# Nanobody substitutions against a four-helix bundle

The target was a four-helix bundle protein from an unclassified Wenzhouxiangella.

Target sequence: MRMVRAVYEVTASFPDEERYCLTAQMRRCAISVPSNIAEGAARSGNKEFVRYLIMARGSLMELDTQTWIAKDLGYIAEEVASLQSEFHEILAMLNGLIRNRRVTPAPD

Starting nanobody, numbered sequentially rather than by an antibody scheme: QVQLQESGGGLVQAGGSLRLSCAASGRTSSIIIMGWFRQAPGKEREFVAAVQMPGGATYNADSVKGRFTISRDNAKNTVSLQMNSLKPEDTAVYYCAALAVVLRSGSVSLYWGQGTQVTVSS

All the structures and effects described here were predicted by computation, and none was checked at the bench.

## CDR2, CDR3 and the helical face

The first variant changed the binder's alanine 50 to methionine and tyrosine 59 to tryptophan, and predicted affinity fell sharply. Ala50 had just grazed the target's Leu97, while Tyr59 lay against Leu97 and Arg101. With both enlarged, no reliable complex emerged. Crowding near Leu97 was a plausible cause, though either substitution could have been responsible.

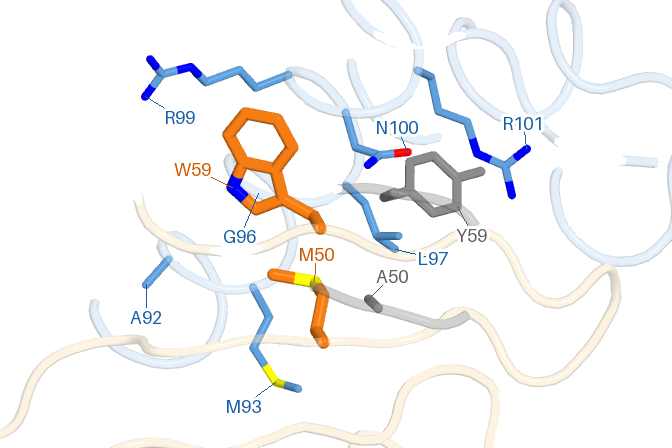
Alanine 50 to methionine and tyrosine 59 to tryptophan near the target's Leu97 and Arg101, with old side chains in gray, new ones in orange and target residues in blue. In every panel, a dashed line is a polar contact in that particular model; the description keeps to bonds found in a majority of the models.

Changing serine 107 to proline in CDR3 was predicted to weaken binding. Serine had rested against the target's Arg2, whereas proline only brushed Met1 and Pro34. The binder's Val108 picked up the target's Ile37, but Val101 lost it, and Leu103 left the target's Ala38. Proline restricts the backbone, so it may have shifted the whole loop.

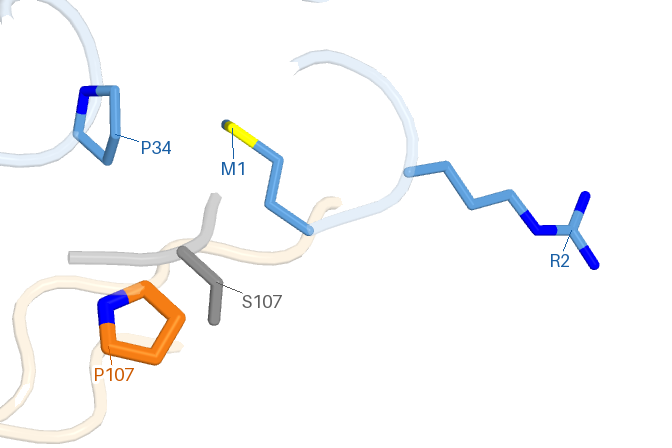
Serine 107 to proline, with the target's Met1, Arg2 and Pro34.

Next came leucine 99 to valine with valine 101 to methionine, and predicted affinity dropped steeply. These CDR3 residues had covered a hydrophobic patch on the target, Leu99 meeting Ile37 and Met93, and Val101 meeting Ile37 and Ala38. Shortening one and lengthening the other perhaps spoiled the fit, but the pose was too uncertain to show how. The starting design remained the current lead.

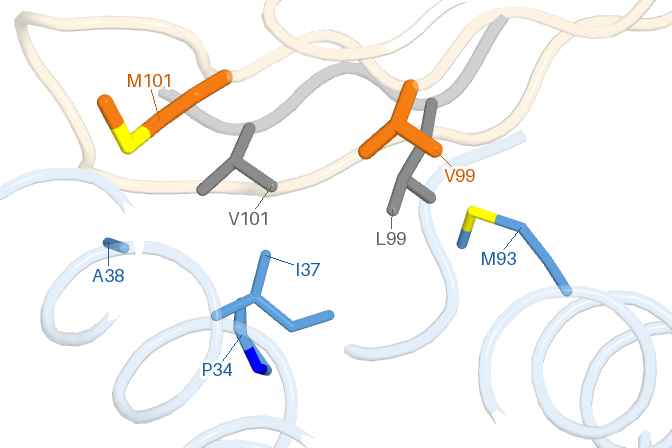
Leucine 99 to valine and valine 101 to methionine, with the target's Ile37, Ala38 and Met93.

Isoleucine 32 to valine, together with glutamine 52 to arginine, raised predicted affinity. In CDR1, valine kept isoleucine's contacts with the target's Ala41 and Phe49. In CDR2, arginine still lay against Phe49, as glutamine had, but also hydrogen-bonded to the target's backbone at Gly40, Ala41 and Arg43. A helix ends there, and its exposed carbonyls suit a long, positively charged donor. That made arginine the likelier contributor, although it was not tried alone. Both substitutions went into the new current lead.

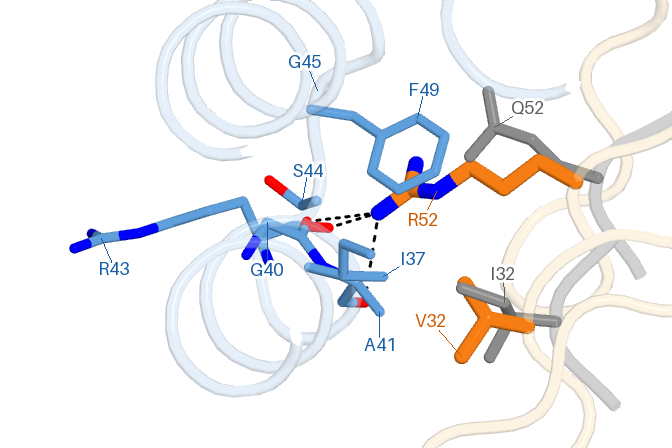
Isoleucine 32 to valine and glutamine 52 to arginine, with the target's Gly40, Ala41, Arg43 and Phe49.

Leucine 110 to tyrosine was predicted to weaken binding severely. This CDR3 leucine had nestled against the target's Glu89, Ile90 and Met93, and the variant could not be placed with any certainty. A broad, rigid ring with a polar tip probably fitted poorly in that space.

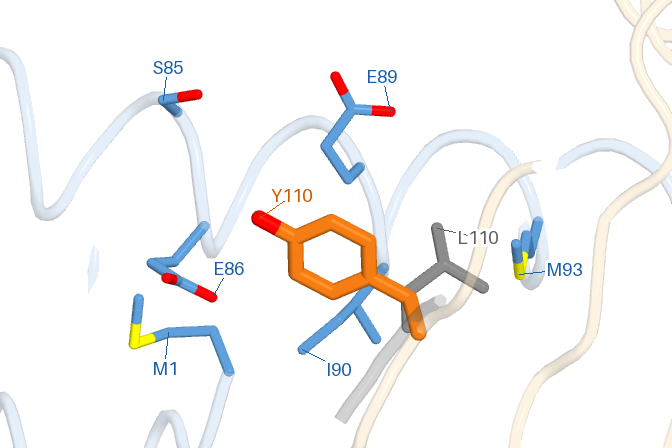
Leucine 110 to tyrosine, with the target's Glu89, Ile90 and Met93.

## Around binder positions 52 and 59

With arginine 52 to histidine and tyrosine 59 to isoleucine, predicted affinity plunged. In the current lead, Arg52 bonded to the target's helix end, while Tyr59 hydrogen-bonded to the target's Asn46 and leaned on Leu97. Histidine lacks arginine's reach and isoleucine has no hydroxyl, so both sets of bonds were at risk. No trustworthy pose was available to separate the effects.

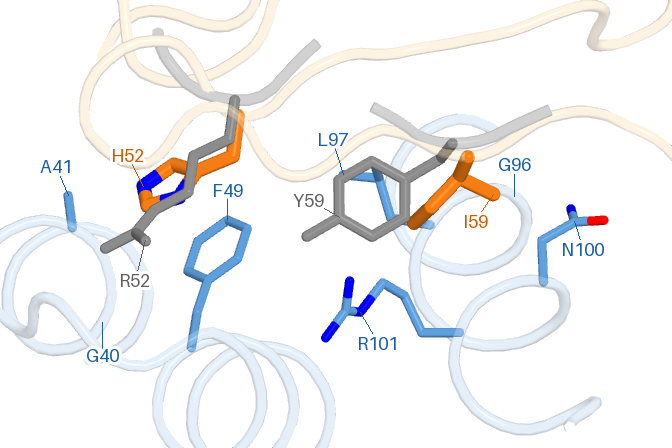
Arginine 52 to histidine and tyrosine 59 to isoleucine, with the target's Gly40, Ala41, Phe49 and Leu97.

The following variant combined isoleucine 33 to threonine, proline 54 to aspartate and tyrosine 59 to isoleucine. Its predicted affinity was far lower. The binder's Ile33 had spanned the target's Phe49, Met93 and Leu97, but the smaller, more polar threonine retained only Leu97. Ile59 gave up the target's Asn46 and touched Leu97 and Asn100, while position 54 stayed at the margin. The binder's Val32 also lost Phe49. New hydrogen bonds to the target's backbone at Gly45 and Met1 apparently could not offset the thinner hydrophobic contact.

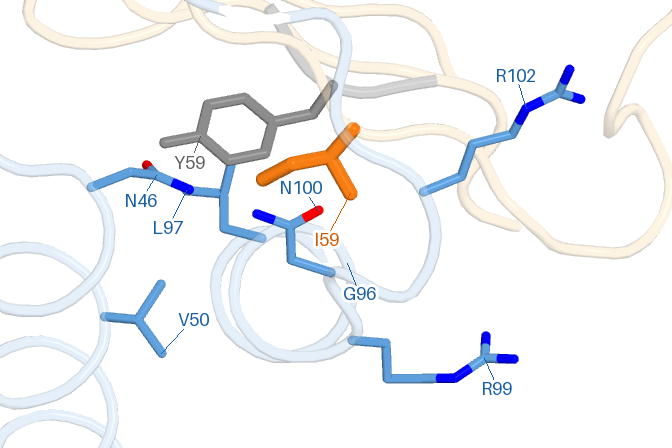
Tyrosine 59 to isoleucine, with the target's Asn46, Leu97 and Asn100.

Returning valine 32 to isoleucine while changing tyrosine 59 to phenylalanine left predicted affinity about level. Position 32 kept the same partners. Phe59 lost the hydrogen bond to the target's Asn46, but its ring met Phe49, Leu97, Asn100 and Arg101. Contacts elsewhere shifted in both directions. The hydroxyl therefore looked dispensable in this pairing, and the current lead kept Val32 and Tyr59.

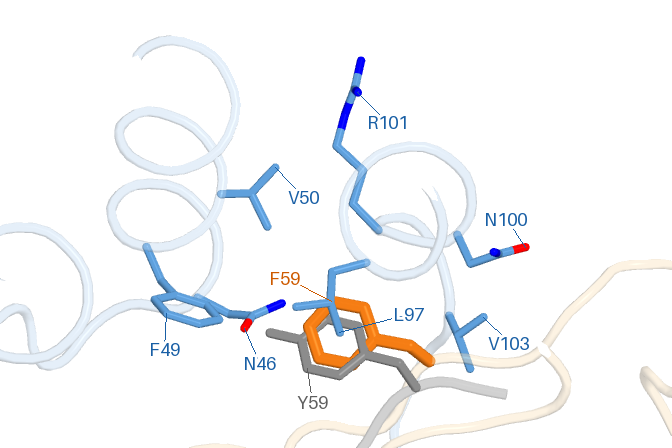
Tyrosine 59 to phenylalanine, with the target's Asn46, Phe49, Leu97, Asn100 and Arg101.

Arginine 52 to methionine, valine 108 to glutamate and serine 109 to glutamine together brought a large fall in predicted affinity, with no dependable pose. Methionine could not supply arginine's hydrogen bonds. Glutamate put a charge where valine had met the target's nonpolar Met3, Pro34 and Ile90, and glutamine replaced a serine bonded to the backbone of the target's Met1. Any of these could have contributed.

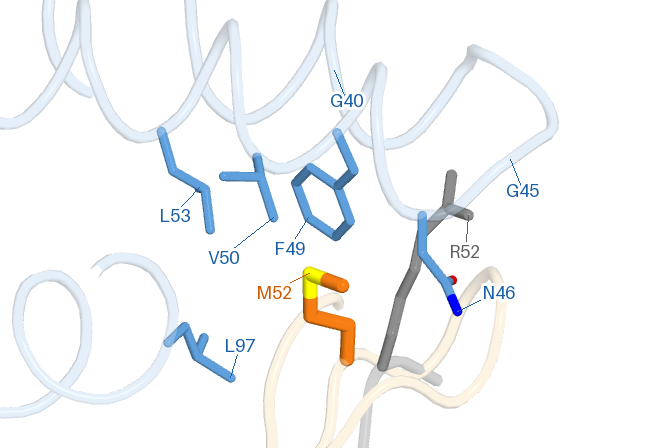
Arginine 52 to methionine, with the target's Gly40, Asn46 and Phe49.

On its own, tyrosine 59 to histidine was predicted to weaken binding greatly. Histidine kept the target's Leu97 and traded Asn46 for a hydrogen bond to the backbone of Asn100. Meanwhile the binder's Phe47 lost Leu97 and Asn100, and Arg52 lost its bond to the target's Ala41. Since phenylalanine had been tolerated, the site seemed to prefer a more hydrophobic, six-membered ring.

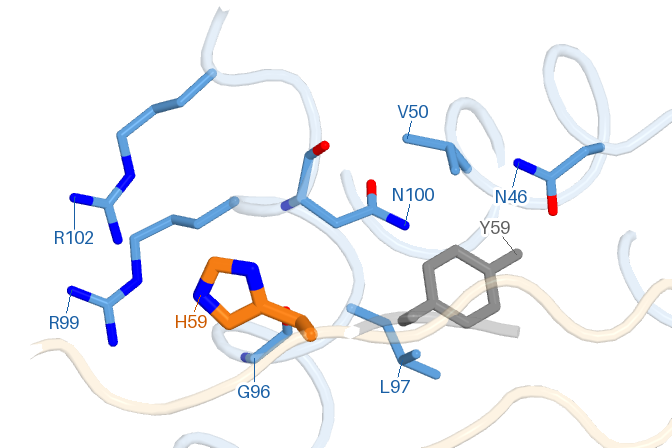
Tyrosine 59 to histidine, with the target's Asn46, Leu97 and Asn100.

Predicted affinity also fell a long way with alanine 50 to tyrosine. Alanine had only skimmed the target's Leu97, and with tyrosine the complex became uncertain. Like the earlier methionine variant, this suggested that light contact did not mean room for a large side chain.

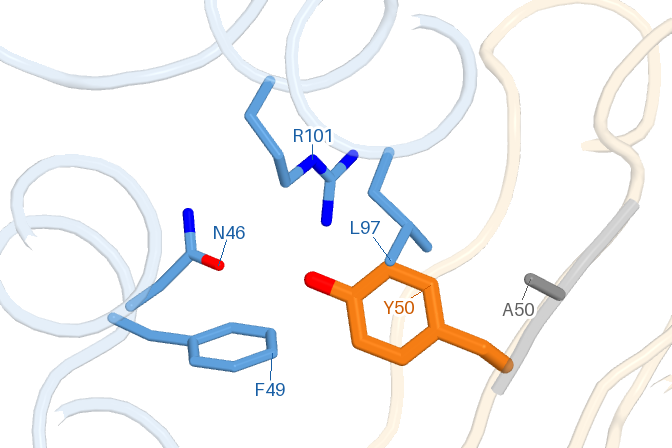
Alanine 50 to tyrosine, with the target's Phe49 and Leu97.

Another variant carried arginine 52 to tyrosine, alanine 97 to aspartate and valine 101 to threonine. It was predicted to bind far more weakly and had no convincing pose. Tyrosine removed the charged donor from the target's helix end. Aspartate brought a charge close to the target's Met93, and threonine added a hydroxyl where valine had covered Pro34, Ile37 and Ala38. Each was a plausible liability, but none was isolated.

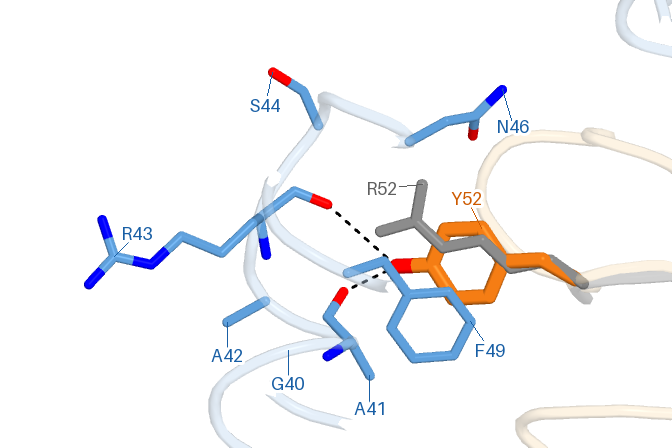
Arginine 52 to tyrosine, with the target's Gly40, Ala41, Arg43 and Phe49.

## CDR3 along the target's helices

Valine 101 to tryptophan with leucine 110 to histidine cut predicted affinity heavily. Valine had fitted against the target's Pro34, Ile37 and Ala38, and leucine against Glu89, Ile90 and Met93. Rings may have been the wrong shape for these sites, as tyrosine at 110 had suggested, though the modelled complex was too doubtful to confirm it.

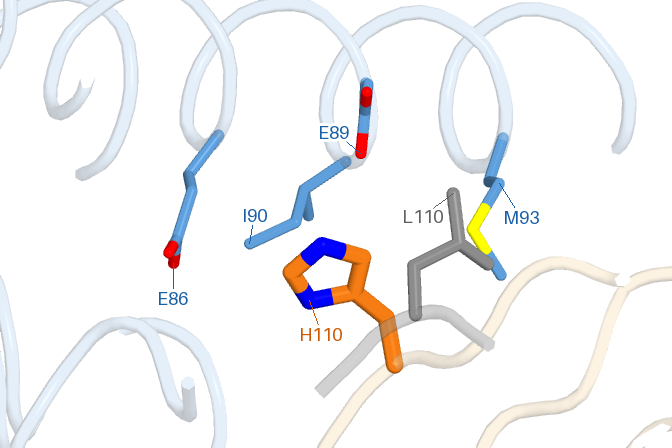
Leucine 110 to histidine, with the target's Glu89, Ile90 and Met93.

Changing proline 54 to alanine and leucine 99 to glycine was predicted to weaken binding drastically, and the binder found no settled position. Pro54 had made only glancing contact with the target's Ala41, whereas Leu99 bridged Ile37, Ile90 and Met93. Removing that bridge was the more obvious suspect, although the two substitutions were not separated.

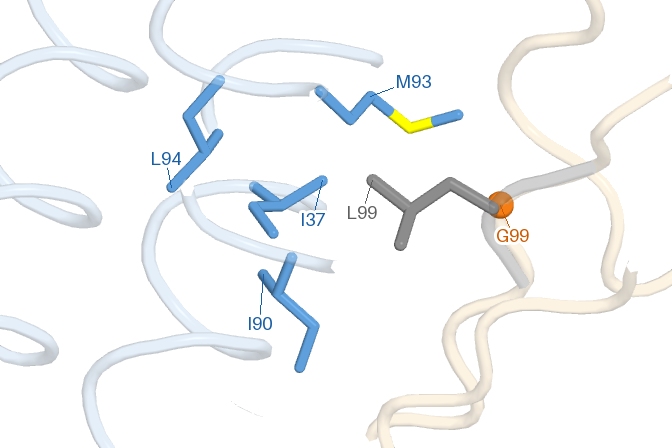
Leucine 99 to glycine, with the target's Ile37, Ile90 and Met93.

With glycine 106 to proline, predicted affinity rose. Both residues lay only lightly against the target's Val4 and Pro34, so the contacts did not explain the gain. Proline may have steadied a useful shape of CDR3, in contrast to its apparent effect at position 107. This variant became the current lead.

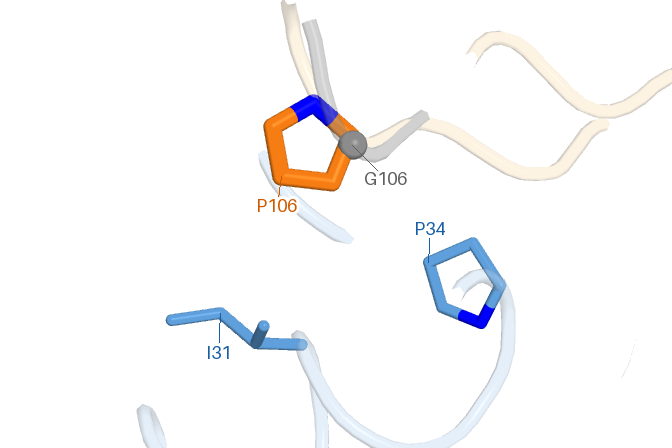
Glycine 106 to proline, with the target's Ile31 and Pro34.

Alanine 100 to serine, leucine 103 to lysine and leucine 110 to isoleucine were together predicted to strengthen binding. Position 100 had no lasting target contact before or after. Lysine, whose stem is nonpolar, kept leucine's contact with the target's Ala38, and Ile110 kept Glu89, Ile90 and Met93. The binder's Pro106 now sat more firmly against the target's Pro34. A subtle reseating of the loop was possible, but no single substitution could take the credit. All three were carried into the current lead.

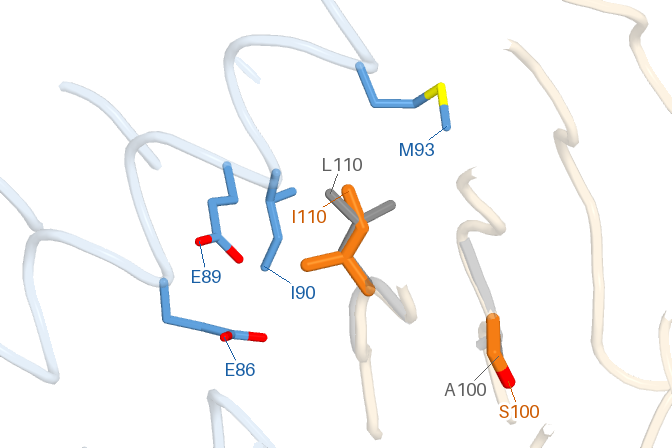
Alanine 100 to serine and leucine 110 to isoleucine, with the target's Glu89, Ile90 and Met93.

Valine 101 to isoleucine, proline 106 to methionine and valine 108 to isoleucine made little difference to predicted affinity. Ile101 kept the target's Pro34 and Ile37 but lost Ala38, while Met106 added Ser35 to its Pro34 contact. Ile108 preserved valine's packing and its backbone hydrogen bond with the target's Met3. Slightly larger branched side chains seemed acceptable, and proline was not essential in this combination. The current lead stayed as it was.

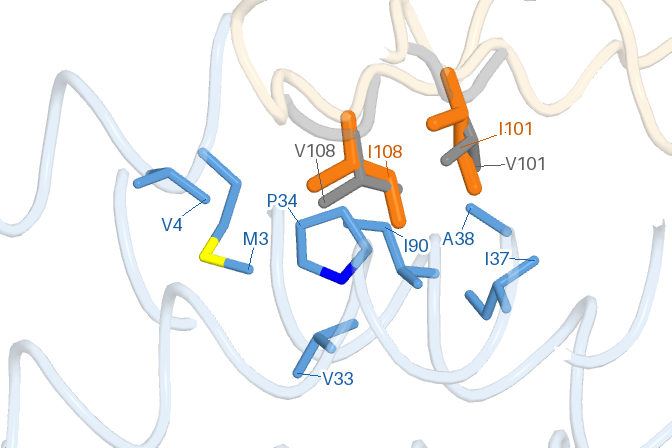
Valine 101 to isoleucine and valine 108 to isoleucine, with the target's Met3, Pro34, Ile37, Ala38 and Ile90.

## The flanks of the interface

In CDR2, alanine 57 to tyrosine left predicted affinity essentially unchanged. Alanine had touched the target's Arg102. Tyrosine instead reached Gly45, Asn46 and Val103 and hydrogen-bonded to the backbone of Ser44, while the bond to Asn46 passed from the binder's Arg52 to Tyr59. Extra contact, mostly with target loops, apparently offered no net benefit, and the substitution was not kept.

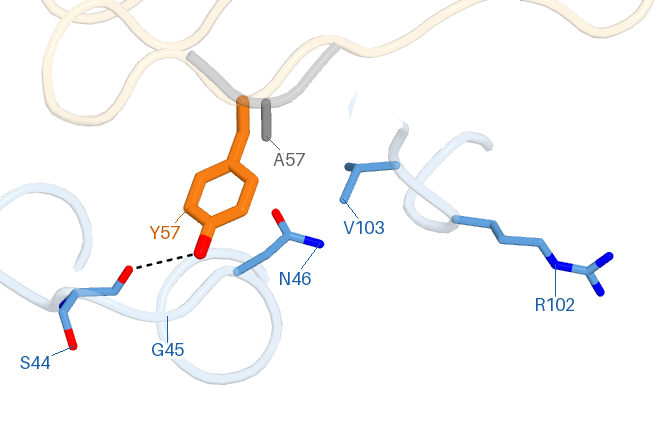
Alanine 57 to tyrosine, with the target's Ser44, Gly45, Asn46, Arg102 and Val103.

Valine 108 to tyrosine sent predicted affinity far down. The ring kept the target's Pro34 and Ile90 and reached Val33 and Ile37, but it left Met3, and the backbone hydrogen bond moved to Met1. The binder's Val101 lost the target's Pro34 and Ile37, and Leu99 lost Ile90. The bulky side chain seemed to have made its contacts by displacing its neighbors.

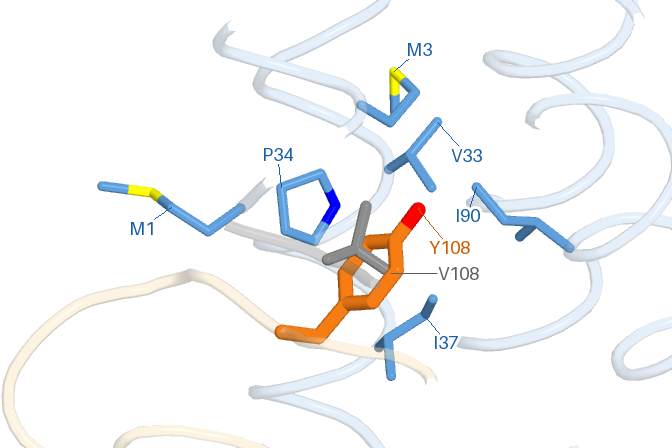
Valine 108 to tyrosine, with the target's Met1, Met3, Val33, Pro34, Ile37 and Ile90.

## The whole interface

The best design overall carried isoleucine 32 to valine, glutamine 52 to arginine, alanine 100 to serine, leucine 103 to lysine, glycine 106 to proline and leucine 110 to isoleucine. Its interface was modelled with confidence, and its predicted affinity was far above that of the start.

Final sequence: QVQLQESGGGLVQAGGSLRLSCAASGRTSSIVIMGWFRQAPGKEREFVAAVRMPGGATYNADSVKGRFTISRDNAKNTVSLQMNSLKPEDTAVYYCAALSVVKRSPSVSIYWGQGTQVTVSS

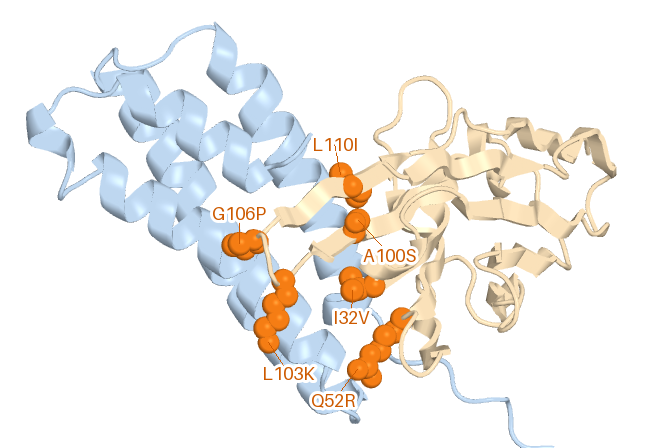
The whole final complex, with the target in pale blue, the binder in pale orange and side chains that differ from the start as orange spheres.

The predictions favored aliphatic side chains over the target's hydrophobic face. That meant leucine at binder position 99, valine or isoleucine at 101 and 108, and isoleucine or leucine at 110, together covering the target's Met3, Pro34, Ile37, Ala38, Ile90 and Met93. The binder's Ile33 extended this cover to Phe49 and Leu97. Framework residues took part too, though they were never varied: Phe37 met the target's Ala92 and Met93, Phe47 met Gly96 and Asn100, and Trp112 hydrogen-bonded to Glu89.

In CDR2, the predictions favored arginine at 52, bonding to the target's backbone around Ala41 and Arg43, with tyrosine or phenylalanine at 59 against Leu97 and a small residue at 50. In CDR3, they favored proline at 106 but not at 107.

They argued against rings at 108 and 110, bulk at 50 and histidine at 59. Less directly, because the substitutions came in groups, they also disfavored replacing Arg52, shortening Leu99, putting methionine or tryptophan at 101, and adding polar groups at 33, 97, 101 or 108.